The target was a bacterial chalcone isomerase domain-containing protein. Its site combined a stretch of strand and loop rich in aromatic side chains with a second loop and the helix that follows it.

Target sequence: MKPVALLLMLFQLVGTAHARESVFAPTQALGDTELELKGTGDMYYARFIHVYDAALYGPAGLPAPMLLETGAPACLELVYRVGLDRDKFVLAAERILARQHGDLSSLRPRIDALHAAYRDVAEGDRYRLCYDPDAGTELALNDAPLVRVQGEDFARAYLGIWLGERPLSDSLRTALLDGG

Starting minibinder, 68 residues: KKYTISDELLESLPPEAQRAFRELRRRLGQGTYTFSLSEIANILMDFIFSDDKEEEAEEFLKELFASN

The binder's third and fourth helices lay across target residues Tyr45 to Ile49, with the third also reaching the target's Val82 to Asp85 loop and the helix bearing Lys88, Leu91, Ala92 and Arg95. All structures and binding effects were computed, not measured. Each round mutated the current lead, meaning the best binder so far.

Round 1 tried Lys62Arg in the fourth helix, where the lysine rested against target Phe48. With this mutation in the sequence, predicted affinity was about unchanged, and it was not kept. Arginine still touched Phe48, and its positive charge lay near target Arg47 at no evident cost.

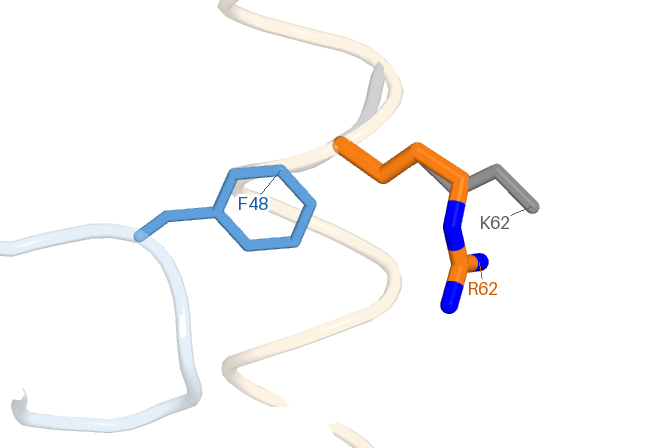
Lys62Arg beside target Phe48, with the old side chain in gray, the new one in orange and the target in blue. These views use one predicted model apiece and draw its polar contacts as dashes; the text counts only contacts that most of the models share.

Round 2 made Asn42Trp in the third helix. The asparagine hydrogen-bonded to target Lys88 and the backbone of Gly83 and Asp85, and touched Leu84. Predicted binding went down sharply. Tryptophan only leaned on target Asp85, the pose shifted, and binder Leu37 and Ser38 lost their hold on Val82 and Gly83. The bulky ring probably could not replace a small amide that both donates and accepts hydrogen bonds.

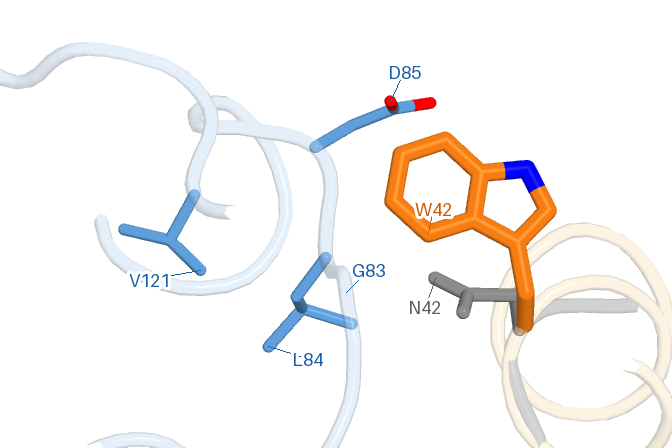
Asn42Trp with target Gly83, Leu84, Asp85 and Val121, the old binder overlaid on the new pose.

Round 3 introduced Leu44Phe at a third-helix position that only grazed target Tyr45. The modelled strength of binding shrank greatly. Phenylalanine reached target Tyr45, Ala46 and Ile49, but binder Glu58 and Leu61 lost target Phe48, and binder Ala41 traded target Ile49 for Val82. The ring may have won its contacts by displacing its neighbours.

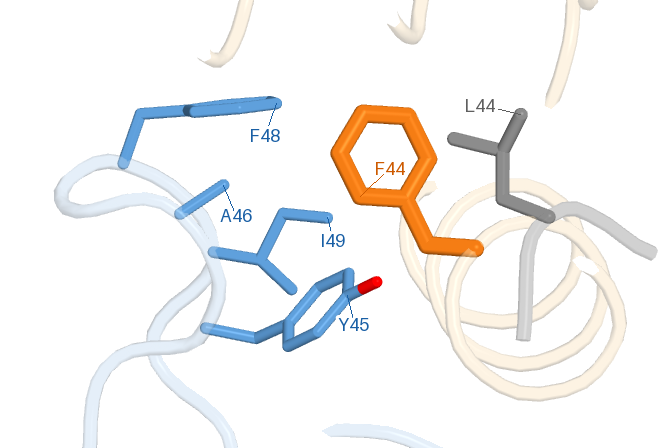
Leu44Phe among target Tyr45, Ala46, Phe48 and Ile49.

Round 4 paired Asp46Tyr with Asp52Gln. Asp46, in the third helix, formed a salt bridge with target Lys88, while Asp52, in the following loop, had no lasting partner. The variant was predicted to engage the target far less strongly than the current lead. Tyrosine merely brushed target Lys88 and Leu91, glutamine found no stable contact, and the pose moved. Losing the salt bridge was a plausible cause, though neither mutation was tested alone.

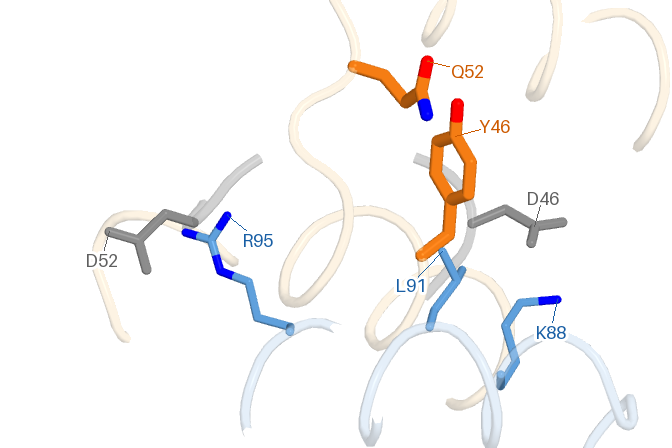
Asp46Tyr and Asp52Gln with target Lys88, Leu91 and Arg95.

Round 5 placed Ser50Tyr at the end of the third helix, where serine scarcely reached target Arg95. The prediction was essentially unaltered binding, so serine stayed. Tyrosine made equally faint contact, suggesting a position on the rim with room to spare.

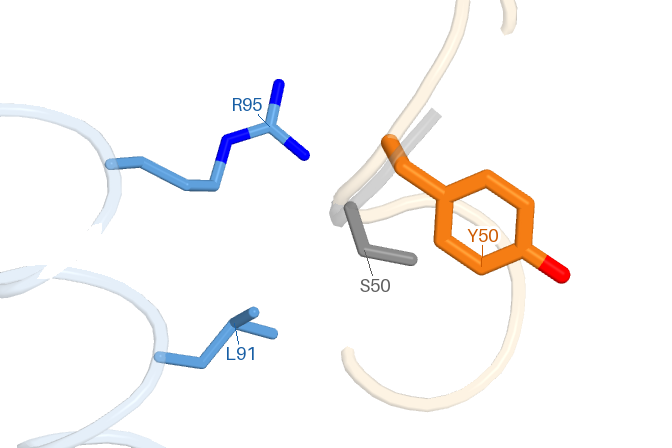
Ser50Tyr near target Leu91 and Arg95.

Round 6 combined Ala41Ile and Asn42His in the third helix. Alanine sat against target Ile49, and asparagine bonded to the target's loop backbone and Lys88. The pair greatly weakened the computed interaction. Isoleucine still met Ile49, but histidine bonded only to target Asp85, and binder Leu37 and Ser38 again let go of the loop. The resemblance to round 2 pointed to the loss of Asn42, although isoleucine's bulk could have contributed.

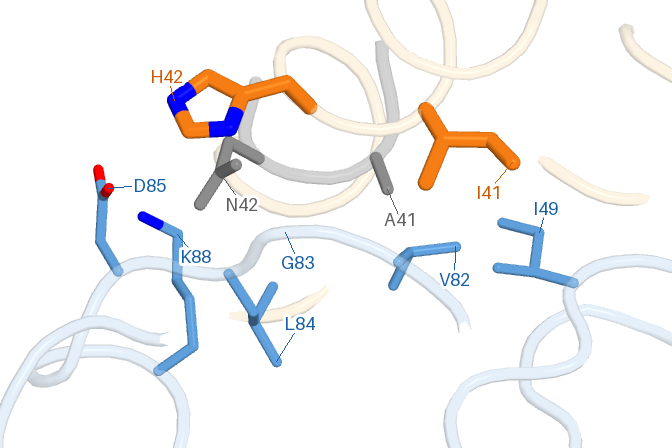
Ala41Ile and Asn42His with target Ile49, Val82 to Asp85, and Lys88.

Round 7 tested Phe49Lys with Phe65Asn. Phe49, in the third helix, touched target Tyr45, Leu91, Ala92 and Arg95, and Phe65, in the fourth, touched target Phe48. With both mutations in place, expected affinity was about the same, and neither was kept. Asparagine still met Phe48, but lysine made no lasting contact, and binder Glu58 and Lys62 slipped off Phe48. The contacts did not explain why these losses cost so little.

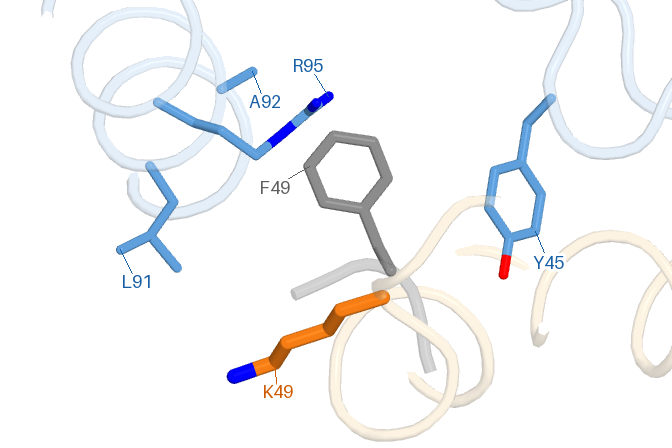
Phe49Lys with target Tyr45, Leu91, Ala92 and Arg95.

Round 8 made Phe49Leu, replacing the same ring between target Tyr45 and the target helix. Predicted binding went up, and this variant became the current lead. Leucine nestled against target Tyr45, Lys88, Leu91 and Ala92. Binder Leu44 gained target Ile49, while binder Ile48 gained Tyr45 and a backbone hydrogen bond to Arg95, though binder Asn42 and Met45 lost some packing. The smaller hydrophobic side chain may have let the helix settle more snugly.

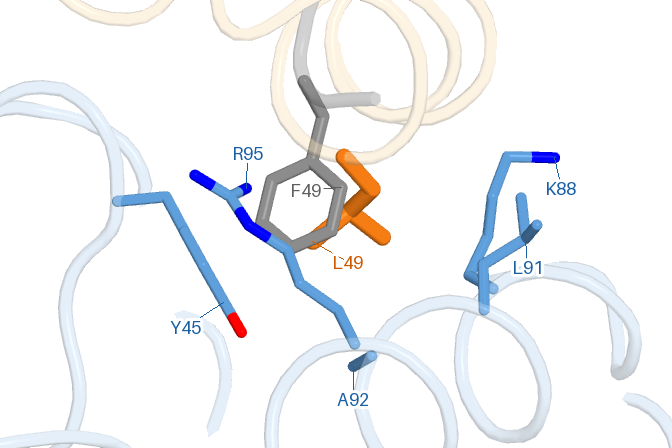
Phe49Leu with target Tyr45, Lys88, Leu91, Ala92 and Arg95.

Round 9 joined Ser38Asp and Met45Ile in the third helix. Serine hydrogen-bonded to the backbone of target Gly83, and methionine lay against target Tyr45 and Lys88. Modelled binding persisted at about the same strength, leaving the current lead in place. Aspartate kept the bond and added target Val82, and isoleucine added target Ile49 and Leu84. Binder Leu37 lost Val82 and binder Leu49 lost Lys88, perhaps cancelling the gains.

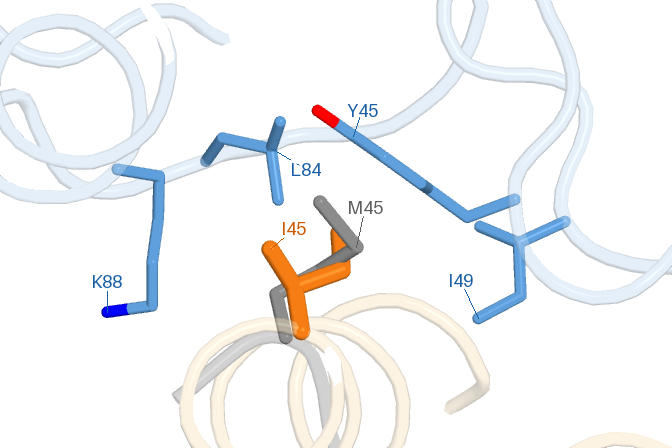
Met45Ile with target Tyr45, Ile49, Leu84 and Lys88.

Round 10 took Ser38Asp alone, at the serine bonded to target Gly83. This variant was predicted to engage the target about as strongly as the current lead, and was set aside. Aspartate apparently did the same job at Gly83, while binder Leu37 and Leu44 lost target Val82 and Ile49, respectively.

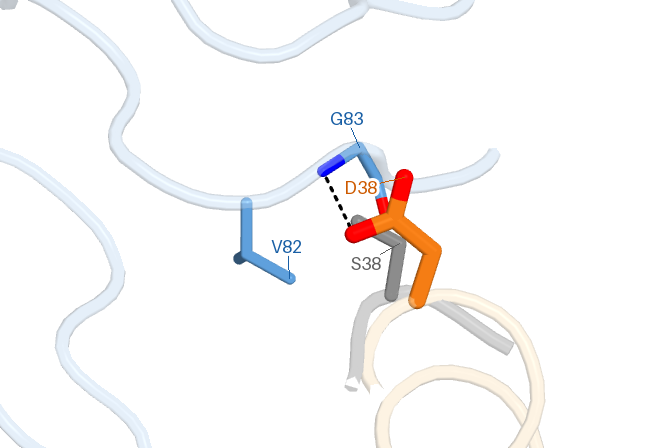
Ser38Asp beside target Val82 and Gly83.

Round 11 coupled Leu37Phe with Ser38Asp, where the neighbouring leucine and serine touched target Val82 and Gly83, respectively. The computed result was improved binding, and both mutations entered the current lead. Phenylalanine spanned target Ile49 and Val82, aspartate held Gly83 and touched Val82, and binder Met45 gained Ile49. Since Ser38Asp alone had been neutral, the ring bridging two hydrophobic side chains probably made the difference, possibly with the aspartate's help.

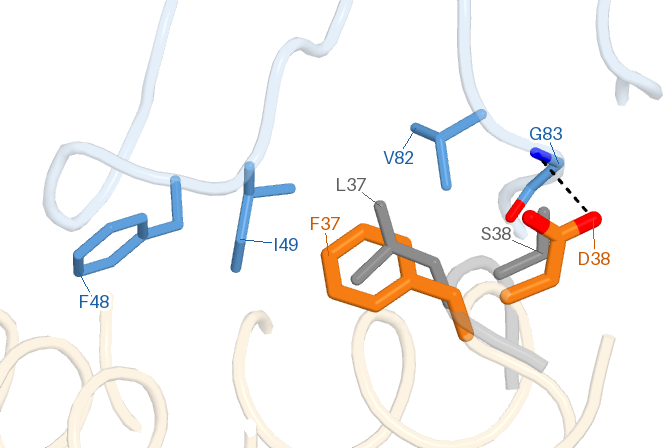
Leu37Phe and Ser38Asp with target Phe48, Ile49, Val82 and Gly83.

Round 12 made Glu54Asp in the fourth helix. Glutamate lay along target Tyr45 and Ala46 and hydrogen-bonded to the Ala46 backbone. The mutation severely weakened the predicted interaction. Aspartate had no lasting contact, binder Phe37 and Asp38 lost some packing, and a salt bridge that binder Asp52 had by then formed with target Arg95 disappeared. With the same charge but one methylene fewer, aspartate was probably too short to reach.

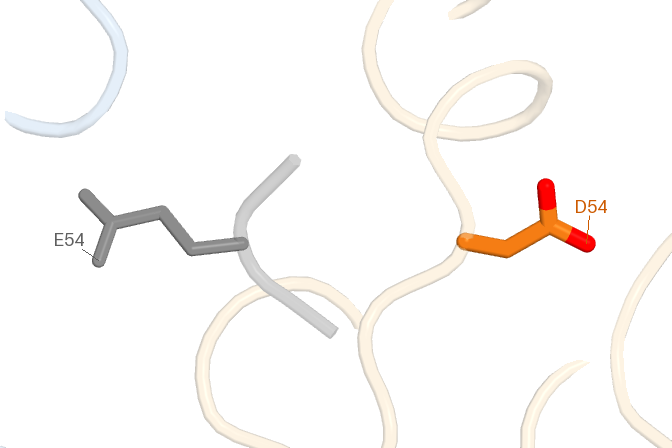
Glu54Asp, with the old binder overlaid on the new pose and no target residue near enough to draw.

Round 13 combined Met45Ile and Leu49Asp. Methionine touched target Tyr45, Ile49 and Lys88, and leucine sat between Tyr45 and the target helix. Once both mutations were in, predicted affinity was lower. Isoleucine kept methionine's partners and added target Leu84, but aspartate only skimmed Tyr45 and Arg95, and binder Asp52 lost its salt bridge. Met45Ile had been tolerated in round 9, so trading leucine's hydrophobic packing for a charge was the likelier cause.

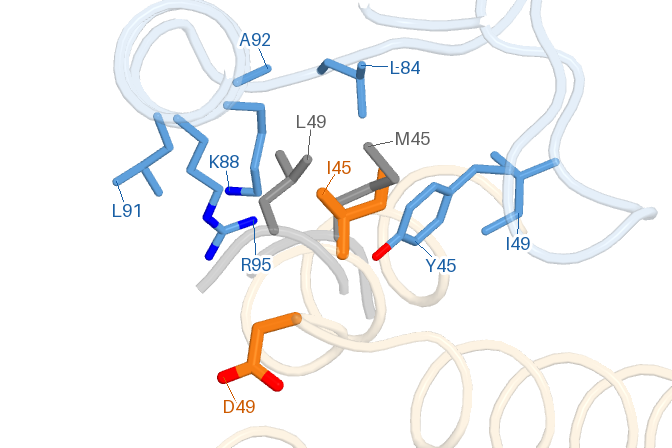
Met45Ile and Leu49Asp with target Tyr45, Ile49, Leu84, Lys88, Leu91, Ala92 and Arg95.

Round 14 tried Asp38Glu, lengthening a side chain that touched target Val82 and bonded to Gly83. Computed binding stayed roughly put, and aspartate was retained. Glutamate made the same contacts, suggesting that length mattered little here. Elsewhere, binder Met45 gained target Val51 and binder Phe37 lost Val82.

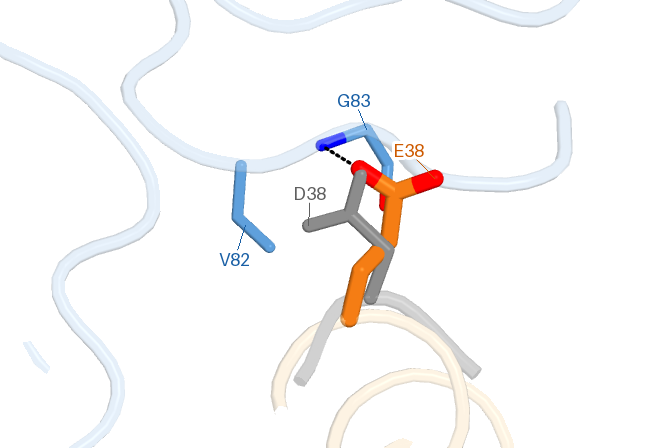
Asp38Glu beside target Val82 and Gly83.

Round 15 paired Asp38Ile with Glu58Val. Asp38 held target Val82 and Gly83, while Glu58, in the fourth helix, lay across target Ala46 to Phe48 and formed a salt bridge with Arg47. The expected strength of binding shrank markedly. Isoleucine made no stable contact, valine lost Phe48 and the salt bridge, and binder Asn42 lost its bond to target Asp85. Neither new side chain could form polar bonds, so either or both may have been responsible.

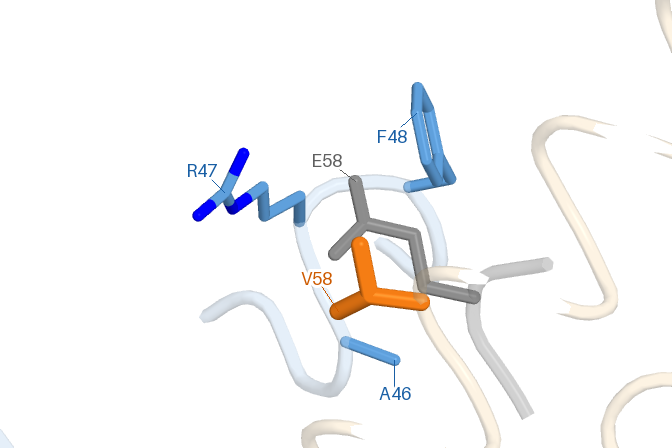
Glu58Val with target Ala46, Arg47 and Phe48.

Round 16 made Phe37Trp, enlarging the ring that spanned target Ile49 and Val82. The variant was modelled as engaging the target about as strongly as the current lead, and was not adopted. Tryptophan touched only Ile49, and binder Asp38 and Ala41 lost some packing. The larger ring seemed to be accommodated without adding anything.

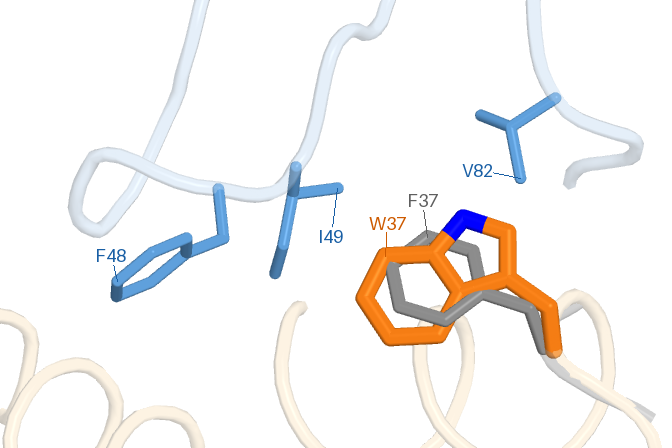
Phe37Trp with target Phe48, Ile49 and Val82.

The best design came from round 11 and carried Leu37Phe, Ser38Asp and Phe49Leu. Its interface was modelled with confidence, and its predicted binding was far better than that of the starting design.

Final sequence: KKYTISDELLESLPPEAQRAFRELRRRLGQGTYTFSFDEIANILMDFILSDDKEEEAEEFLKELFASN

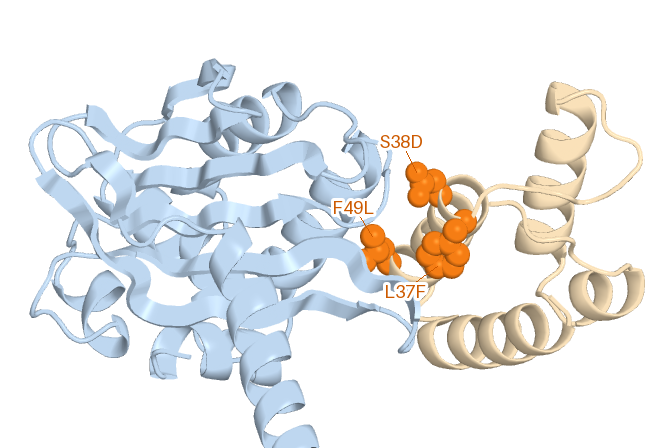
The whole final complex, with the target in pale blue, the binder in pale orange and the mutated side chains as orange spheres.

Overall, the predictions favored hydrophobic side chains of suitable size alongside well-placed polar ones. Phenylalanine at binder position 37 bridged target Ile49 and Val82, and leucine at binder position 49 fitted between target Tyr45 and the helix. Binder Met45 and Leu61 supplied further packing around target Tyr45, Phe48 and Ile49. The clearest polar needs were binder Asn42, for the backbone of target Gly83 and Asp85, and the full length of binder Glu54, for that of target Ala46. Paired mutations suggested, less firmly, keeping acids at binder positions 46 and 58 opposite target Lys88 and Arg47, and a hydrogen-bonding side chain at 38, where serine, aspartate and glutamate all served. In the binder, the predictions argued against rings at 42 or 44, a shorter acid at 54 and, probably, an acid at 49.